# Mutating a nanobody against cysteine dioxygenase

The starting design is a nanobody that rests all three CDRs and part of its framework against a gammaproteobacterial cysteine dioxygenase. Every structure and outcome here is computed, and nothing has been measured at the bench.

Target sequence: MSGVSKLLYRFTAGRPCRLIHRHKNERYLERYWLGRVFGVTAYLHRFVARDADDWVHDHPWGWSVAIVLTGRYQEERLKWFDPAVGWTSVFRVLRAGRINIIRGQDFHRITDCQPETWTLFIHGPRRKGWGFLEKSEAVVCYYQPYDTAVSHQWHTRVPTGRNADRAPLPRAA

Starting nanobody: EVQLVESGGGLVQAGGSLRLSCVASGITGGLFYMAWYRQPPGNERDWVATIYLRRTYYADSVKGRFTVSRDNAKNTLYLQMNSLEPEDTATYYCWDDDEYIWGQGTLVTVSS

Modelled complex:
């Protein structure tokens, strides 16, 4: 475990912490609220399990940036897709110090990550709807909208990191 | 503001069935990521079932007996509980993952 990870864990003890679980309520991701200024929002993300997102998805923001602070993850990003034909993807690994720029029209998902990976995630204002891209037997791919119009602020309702059931620091390897 | 209100709890004999409802107010787009949890007397709150988009997931202890579903026209999440057993006795809670809120709970008591 890196010294950067220890510092981030201690810093986030006082920050609003949303726990994001996988199926069957398994630990996956911790999202820590940093703030919002003029429509620009920042989080810290801590990946706590070696796992993947289920589906590729786009984003409601015109732009977003993920900066890997420690650890690494693998991303699948679509180069193109067509409902009648399919899609092609590029896979790449982003390591500490790398910057991942994600535009609202980009479809991507995390396909693997090193546990105890921390990223700084920054995004702009909401500009569009968003959703997930799934394959189906009737078509090669299917866009499932995630059309919540609710703009509630989850960060006002979550505990801080120290009070949340967040994953403990791993022991040194 | 989203608020969740559970109902449908009560006393039922073992082998019986109950249907729980969770009505969400303040929703304008639909119920996409919702779950049921339960807290047995004197115990921690346990996960029961999740509905996420078009998919459902269940704890092993309830699989095959419980069914989660929703009616977006009524902004209502359901939990159909069949073949109830005394160990299913708990307060059942509705959870909205998008808003990060709980309902107040509804008590289910299964008598032998």
């Amino acid at each position: 475990m890196s010294g950067v990870s220890k510092l981030l864990y201690r810093f986030t003890a006082g920050r609003p912490c949303r726990l994001i679980h996988r199926h069957k309520n398994e630990r996956y991701l911790e999202r820590y609220w940093l703030g919002r200024v003029f429509g620009v929002t920042a989080y810290l993300h801590r990946f706590v399990a070696r796992d993947a997102d289920d589906w590729v998805h786009d984003h409601p923001w015109g732009w977003s940036v993920a900066i890997v602070l420690t650890g690494r993850y693998q991303e699948e990003r679509l180069k193109w897709f067509d409902p009648a034909v399919g899609w092609t993807s590029v896979f790449r690994v982003l390591r500490a110090g790398r910057i991942n720029i994600i535009r609202g029209q980009d479809f991507h998902r995390i396909t693997d990550c090193q546990p105890e990976t921390w990223t700084l995630f920054i995004h702009g204002p909401r500009r569009k709807g968003w959703g997930f891209l799934e394959k189906s037997e009737a078509v090669v791919c299917y866009y499932q909208p995630y059309d919540t119009a609710v703009s509630h602020q989850w960060h006002t309702r979550v505990p801080t990191g120290r009070n949340a059931d967040r994953a403990p620091l791993p022991r040194a390897a | 503001e989203v608020q969740l209100v559970e109902s449908g709890g009560g006393l039922v004999q073992a082998g019986g069935s109950l249907r729980l409802s969770c009505v969400a107010s303040g929703i304008t787009g639909g119920l996409f990521y919702m779950a049921w949890y339960r807290q047995p007397p004197g115990n921690e709150r346990d996960w029961v079932a999740t509905i996420y988009l078009r998919r459902t997931y269940y704890a092993d202890s309830v699989k095959g007996r419980f069914t989660v579903s929703r009616d977006n026209a009524k902004n209502t999440l359901y939990l159909q509980m069949n073949s109830l057993e005394p160990e299913d006795t708990a307060t059942y809670y509705c959870w909205d993952d998008d808003e990060y809120i709980w309902g107040q709970g509804t008590l289910v008591t299964v008598s032998s």

Numbering runs sequentially along each chain, without an antibody scheme. CDR1 lies by target H21, Y146 and T148, while the framework meets target K24 and N25. CDR2 covers target H23, W55, F132 and E134, and CDR3 reaches from target R18 to the stretch between Y146 and V158. Each step mutates the nanobody's parent sequence, meaning the best design so far, and is judged against it.

## CDR2, CDR3 and the surface around target Y146

Step 1 combines L53N, D98A and E99W. L53 touches target F132 and Y146, D98 hydrogen-bonds to Y146, and E99 forms a salt bridge with target R157. Predicted binding is essentially unchanged, so the parent sequence stays. N53 now hydrogen-bonds to target E134 and W99 lies against target A149 and S151, perhaps offsetting the lost contacts.

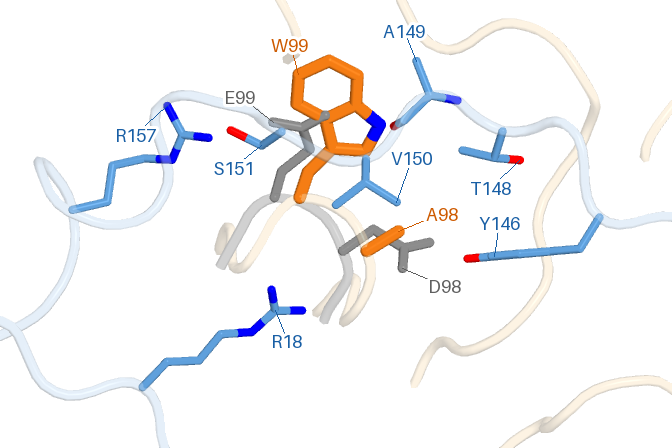
E99W and D98A near target Y146, A149 and R157, with old side chains gray, new ones orange and target residues blue. In every panel, a dashed line is a polar contact in that particular model; the discussion ignores those that don't recur across predictions.

Step 2 makes Y57L, D97T and D98I, replacing side chains that make polar contacts with target H23, R18 and Y146, respectively. Predicted binding is far weaker. The variant has no reliable placement, so blaming the loss of those polar groups is only a guess.

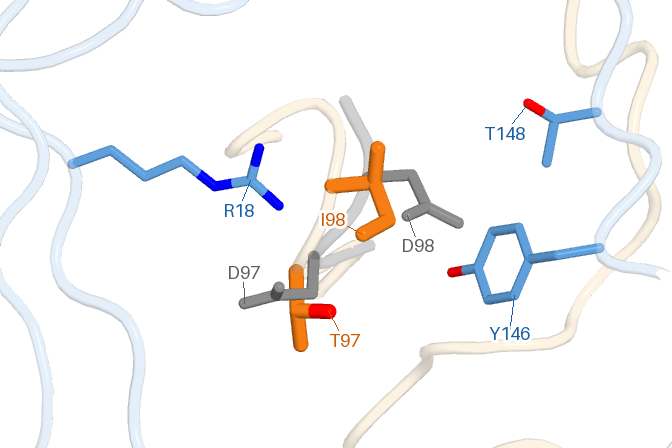
D98I and D97T laid onto the parent's pose, near target R18 and Y146.

Step 3 brings Y52I, D98G and Y100I. Y52 rests against target W55 and Y146, D98 bonds to Y146, and Y100 contacts target R18 and V158. Predicted binding is improved, and this becomes the parent sequence. I52 touches target H23 and W55, G98 bonds to Y146 through its backbone, and I100 adds target W154 to its partners. Smaller residues may let the loops settle closer, though no single mutation can take the credit.

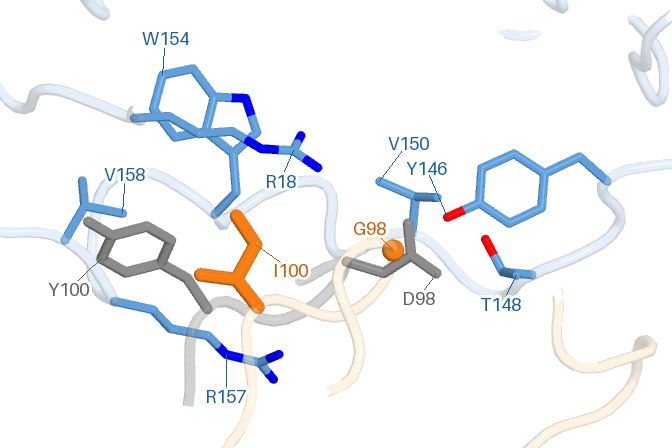
Y100I and D98G with target R18, Y146, W154 and V158.

Step 4 tries F32V, G98D and I100D. F32 and G98 both meet target Y146, and I100 sits among target R18, W154 and V158. The set is predicted to diminish binding sharply, and no dependable pose emerges. Placing a charge beside the nonpolar W154 and V158 is one plausible cost.

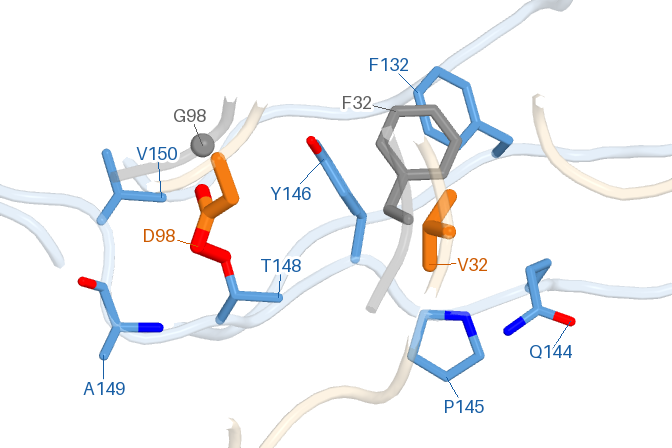
G98D and F32V around target F132, Y146 and T148.

Step 5 introduces L53F, R55L, D97E and I100L. L53 touches target W55, F132 and Q144, R55 and D97 pair with target D54 and R18, and I100 lies against target W154. Predicted binding is greatly reduced, with the docking uncertain. Three of these mutations look conservative, but their altered shapes, or the loss of R55's charge, may spoil the fit.

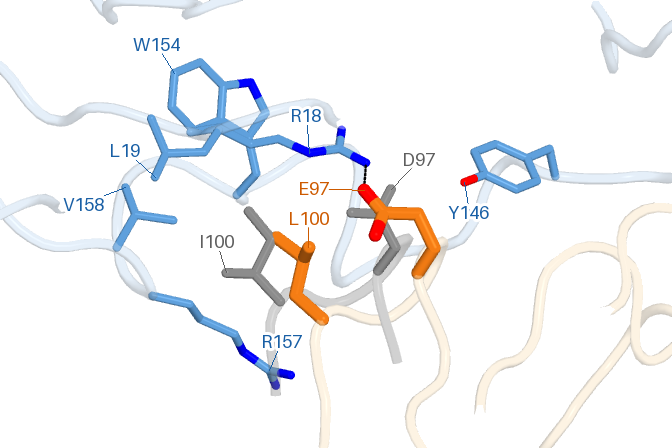
I100L and D97E beside target R18, W154 and V158.

Step 6 applies F32Y, L53V, R55A and Y57M, where the parent contacts target Y146, F132, D54 and H23, respectively. Here predicted binding is much weaker. There is no trustworthy structure to explain it, although this set also removes the arginine that pairs with target D54.

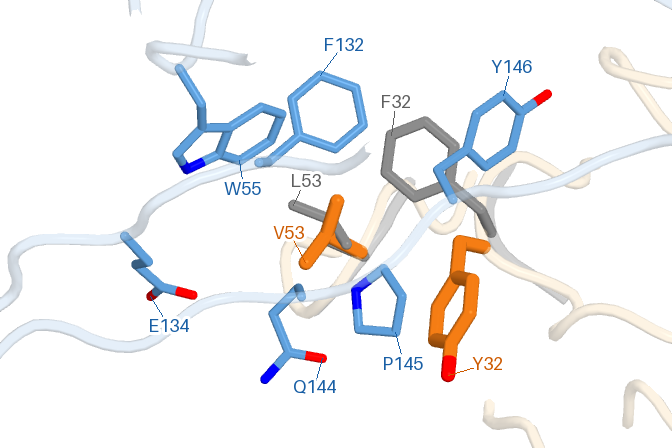
L53V and F32Y near target W55, F132 and Y146.

Step 7 makes L53R, Y57V, G98D and I100Q. L53 lies by target W55 and F132, Y57 by target H23 and K24, G98 by target Y146, and I100 by target W154. Predicted binding is reduced. R53 and D98 gain salt bridges to target E134 and R18, but V57 has no lasting contact, and binder I52 and R55 come away from target W55. The new charge pairs apparently cannot repay the lost packing.

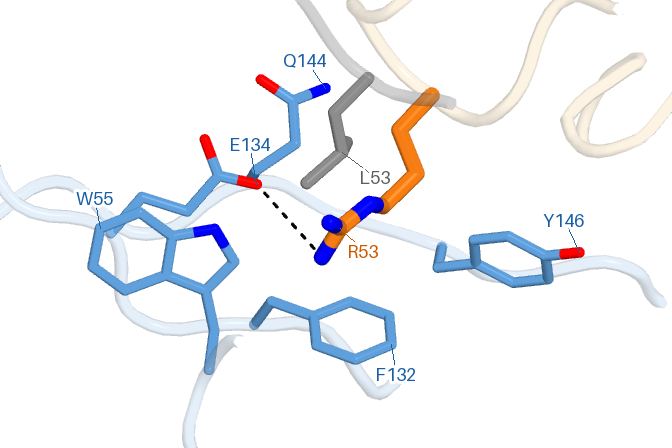
L53R among target W55, F132, E134 and Y146.

## The CDRs along target Q144 to V150

Step 8 is the single mutation F32L, at a CDR1 residue that leans on target Y146. It is predicted to boost binding and is carried forward. L32 keeps Y146 and adds target Q144, while binder R54 gains a salt bridge to target E134. Leucine probably suits this spot by staying hydrophobic while adapting more easily than a flat ring.

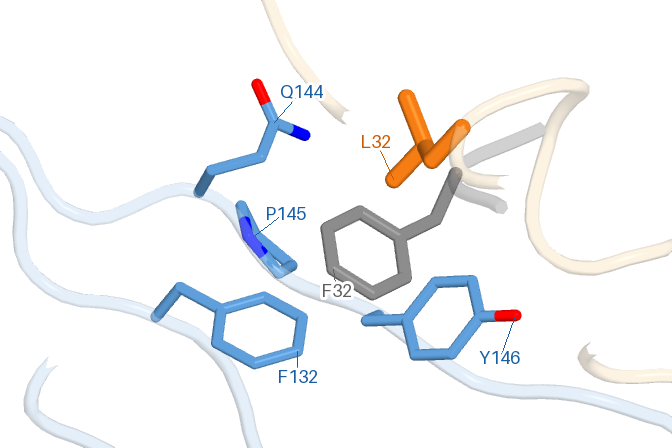
F32L next to target Q144 and Y146.

Step 9 combines L32Q, Y33M and E99V. L32 touches target Q144 and Y146, Y33 bonds to the backbone of target H21, and E99 bonds to target R157 and the backbone of A149 and V150. Predicted binding is far weaker. Q32 trades Q144 for target T148, M33 only grazes the surface, and V99 just rests against V150. The lost hydrogen bonds and a more polar position 32 may both contribute.

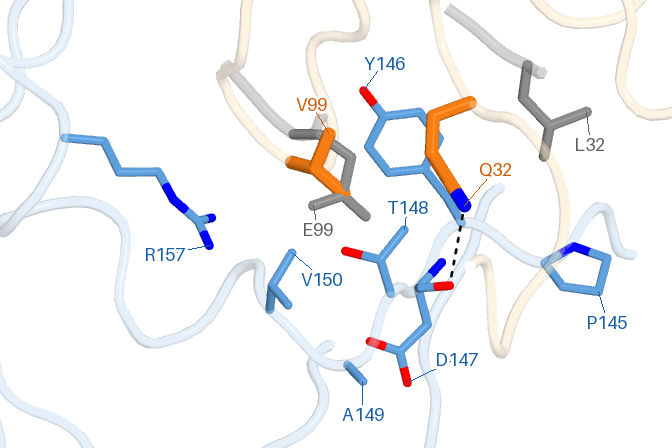
E99V and L32Q along target Y146 to V150, with R157.

Step 10 tests L32F, R55Q, Y57K and E99D. In that order, the old residues meet target Q144 and Y146, W55, H23 and K24, and the A149 loop and R157. Predicted binding is reduced by a wide margin, and the nanobody cannot be placed with confidence. Undoing step 8 presumably costs something, and aspartate may be too short for glutamate's bonds.

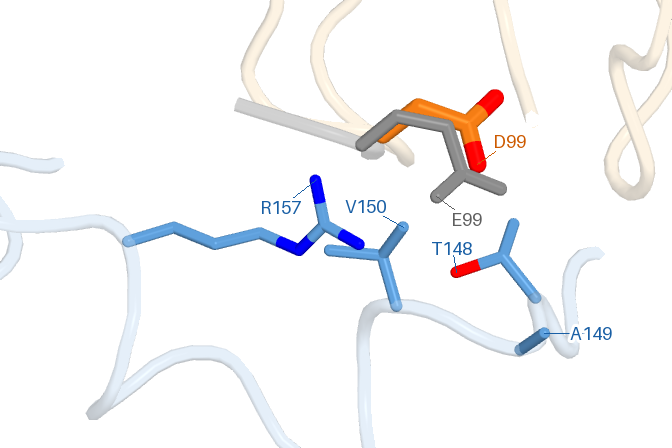
E99D facing target T148, A149, V150 and R157.

Step 11 brings L53Y, Y57Q and G98N. L53 contacts target W55 and F132, Y57 target H23 and K24, and G98 target Y146. Together they are predicted to diminish binding. Y53 spreads farther and hydrogen-bonds to target E134, and Q57 bonds to the K24 backbone, but N98 loses the bond to Y146. Binder G29 and T50 also lose their bonds to the target backbone, suggesting that the loops seat less well.

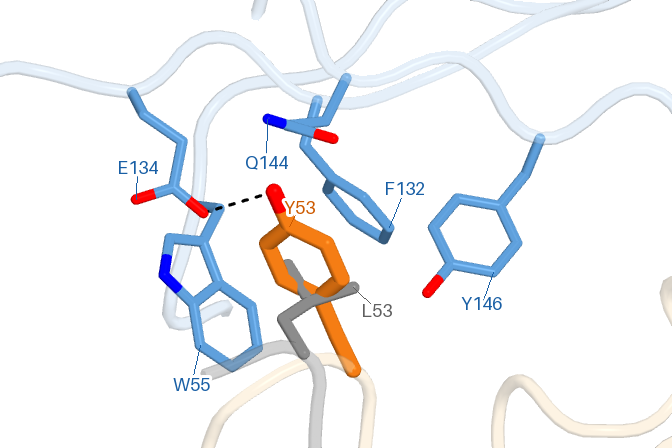
L53Y with target W55, F132, E134 and Q144.

Step 12 makes G98D alone, replacing the glycine whose backbone bonds to target Y146. Predicted binding is weaker. D98 still bonds to Y146 and touches target V150, but binder G29, R54 and Y57 lose contacts with target D147, E134 and K24. Glycine's small size or flexibility likely helps the whole interface settle, even far from CDR3.

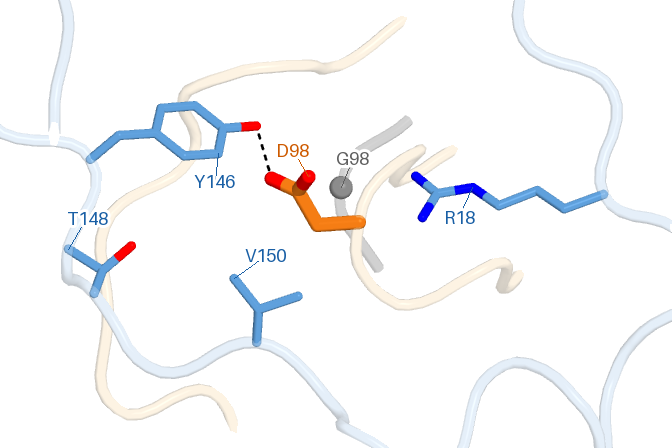
G98D near target R18, Y146 and V150.

## Target R18 to N25 and the neighboring surface

Step 13 combines Y33R, D97Y, G98D and I100D. Y33 bonds to target H21, D97 pairs with target R18, G98 meets target Y146, and I100 lies against target W154 and V158. Predicted binding is greatly reduced, with no credible pose. G98D is already unfavorable alone, and a bulky ring beside R18 could add to that.

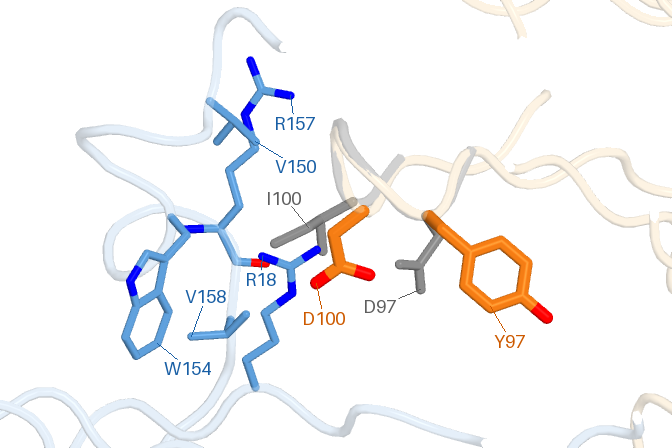
D97Y and I100D laid onto the parent's pose, by target R18, W154 and V158.

Step 14 joins Y33R, D97Y and G98D, at those same contacts, with L53G, which removes the side chain touching target W55 and F132. The combination is predicted to diminish binding severely, and the pose is again unresolved. Keeping I100 is evidently not enough, although losing L53 clouds the comparison.

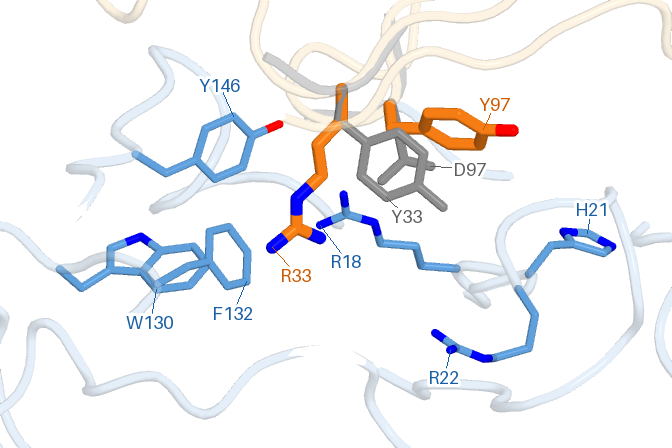
D97Y and Y33R laid onto the parent's pose, by target R18, H21 and Y146.

Step 15 makes G29A, Y33K, T50N and Y57H. G29, Y33 and T50 bond to the target backbone at D147, H21 and H23, and Y57 touches target H23 and K24. Predicted binding is stronger, and all four enter the parent sequence. A29 and K33 lie against target Y146, K33 also reaches target F132, and N50 and H57 preserve their predecessors' contacts.

In the framework, D60 gains a salt bridge to target K24, though binder K63 brings a like charge nearby, and in CDR3 both D97 and E99 lose their salt bridges. Extra packing around Y146 may drive the gain, but the mutations are not tested separately.

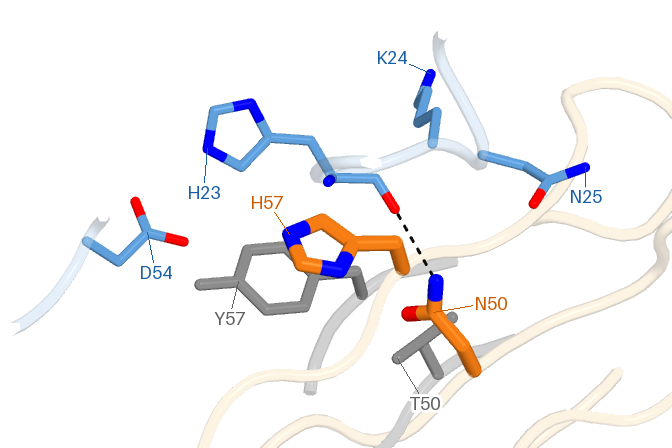
Y57H and T50N beside target H23, K24 and N25.

## Charged partners of CDR2 and CDR3

Step 16 tries I27L, R54L, R55S and Y58L. I27 has no consistent partner and Y58 only brushes target K24, whereas R54 and R55 form salt bridges with target E134 and D54. Predicted binding is much weaker, and no reliable complex results. Removing both arginines opposite acidic residues is the likeliest cause.

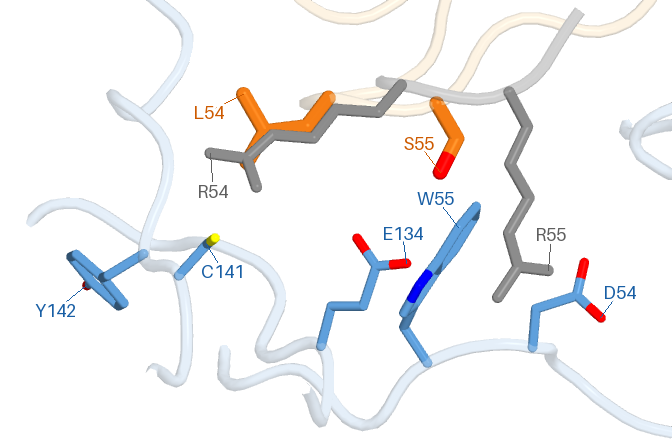
R54L and R55S facing target D54, W55, E134 and Y142.

Step 17 introduces K33R, I52L, G98D and E99Y. K33 touches target F132 and Y146, I52 target W55, and G98 target Y146, while E99 bonds to the target backbone at A149 and V150. Predicted binding is sharply reduced. D98 pairs with target R18, but R33 puts a positive charge near that same arginine, L52 leaves W55 for target R22, and Y99 loses the A149 and V150 bonds. Repulsion and lost contacts probably compound the cost of G98D.

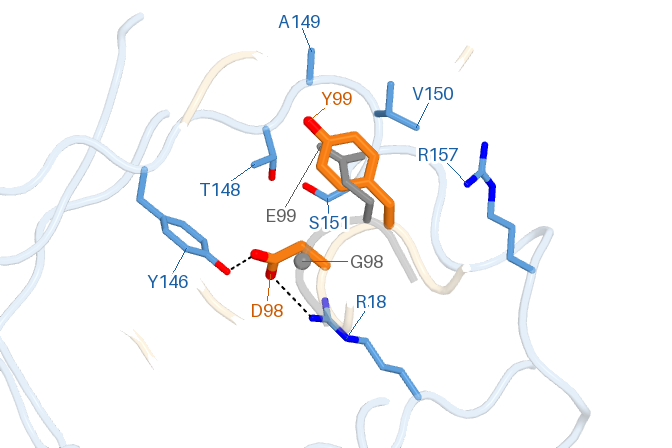
E99Y and G98D near target R18, Y146, V150 and R157.

## The interface as a whole

The best design comes from step 15 and carries G29A, F32L, Y33K, T50N, Y52I, Y57H, D98G and Y100I. Its predicted binding is far stronger than that of the starting design, and its interface is modelled with confidence.

Final nanobody: EVQLVESGGGLVQAGGSLRLSCVASGITAGLLKMAWYRQPPGNERDWVANIILRRTHYADSVKGRFTVSRDNAKNTLYLQMNSLEPEDTATYYCWDDGEIIWGQGTLVTVSS

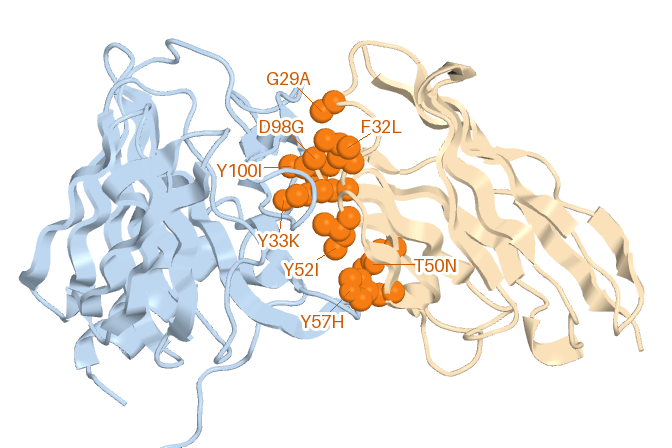
The final complex, with the target pale blue, the nanobody pale orange and side chains that differ from the start as orange spheres.

The predictions favor leucine over phenylalanine at binder position 32 and glycine over aspartate at 98, both beside target Y146. Only these preferences are isolated by single mutations, so the rest is inferred from combinations.

Medium-sized aliphatic residues appear to suit the target's aromatic patches, with binder I52 and L53 at W55, L53 also at F132, and I100 at W154. Binder A29 and K33 add packing around Y146, while N50 and a ring at position 57 meet target H23. The favored designs also keep arginines at 54 and 55 opposite target E134 and D54, aspartate at 97 beside target R18, and glutamate at 99 to reach the target backbone at A149 and V150.

The predictions argue against stripping the CDR2 arginines, making position 100 polar or acidic, putting arginine at 33 near target R18, or adding salt bridges at the expense of existing packing.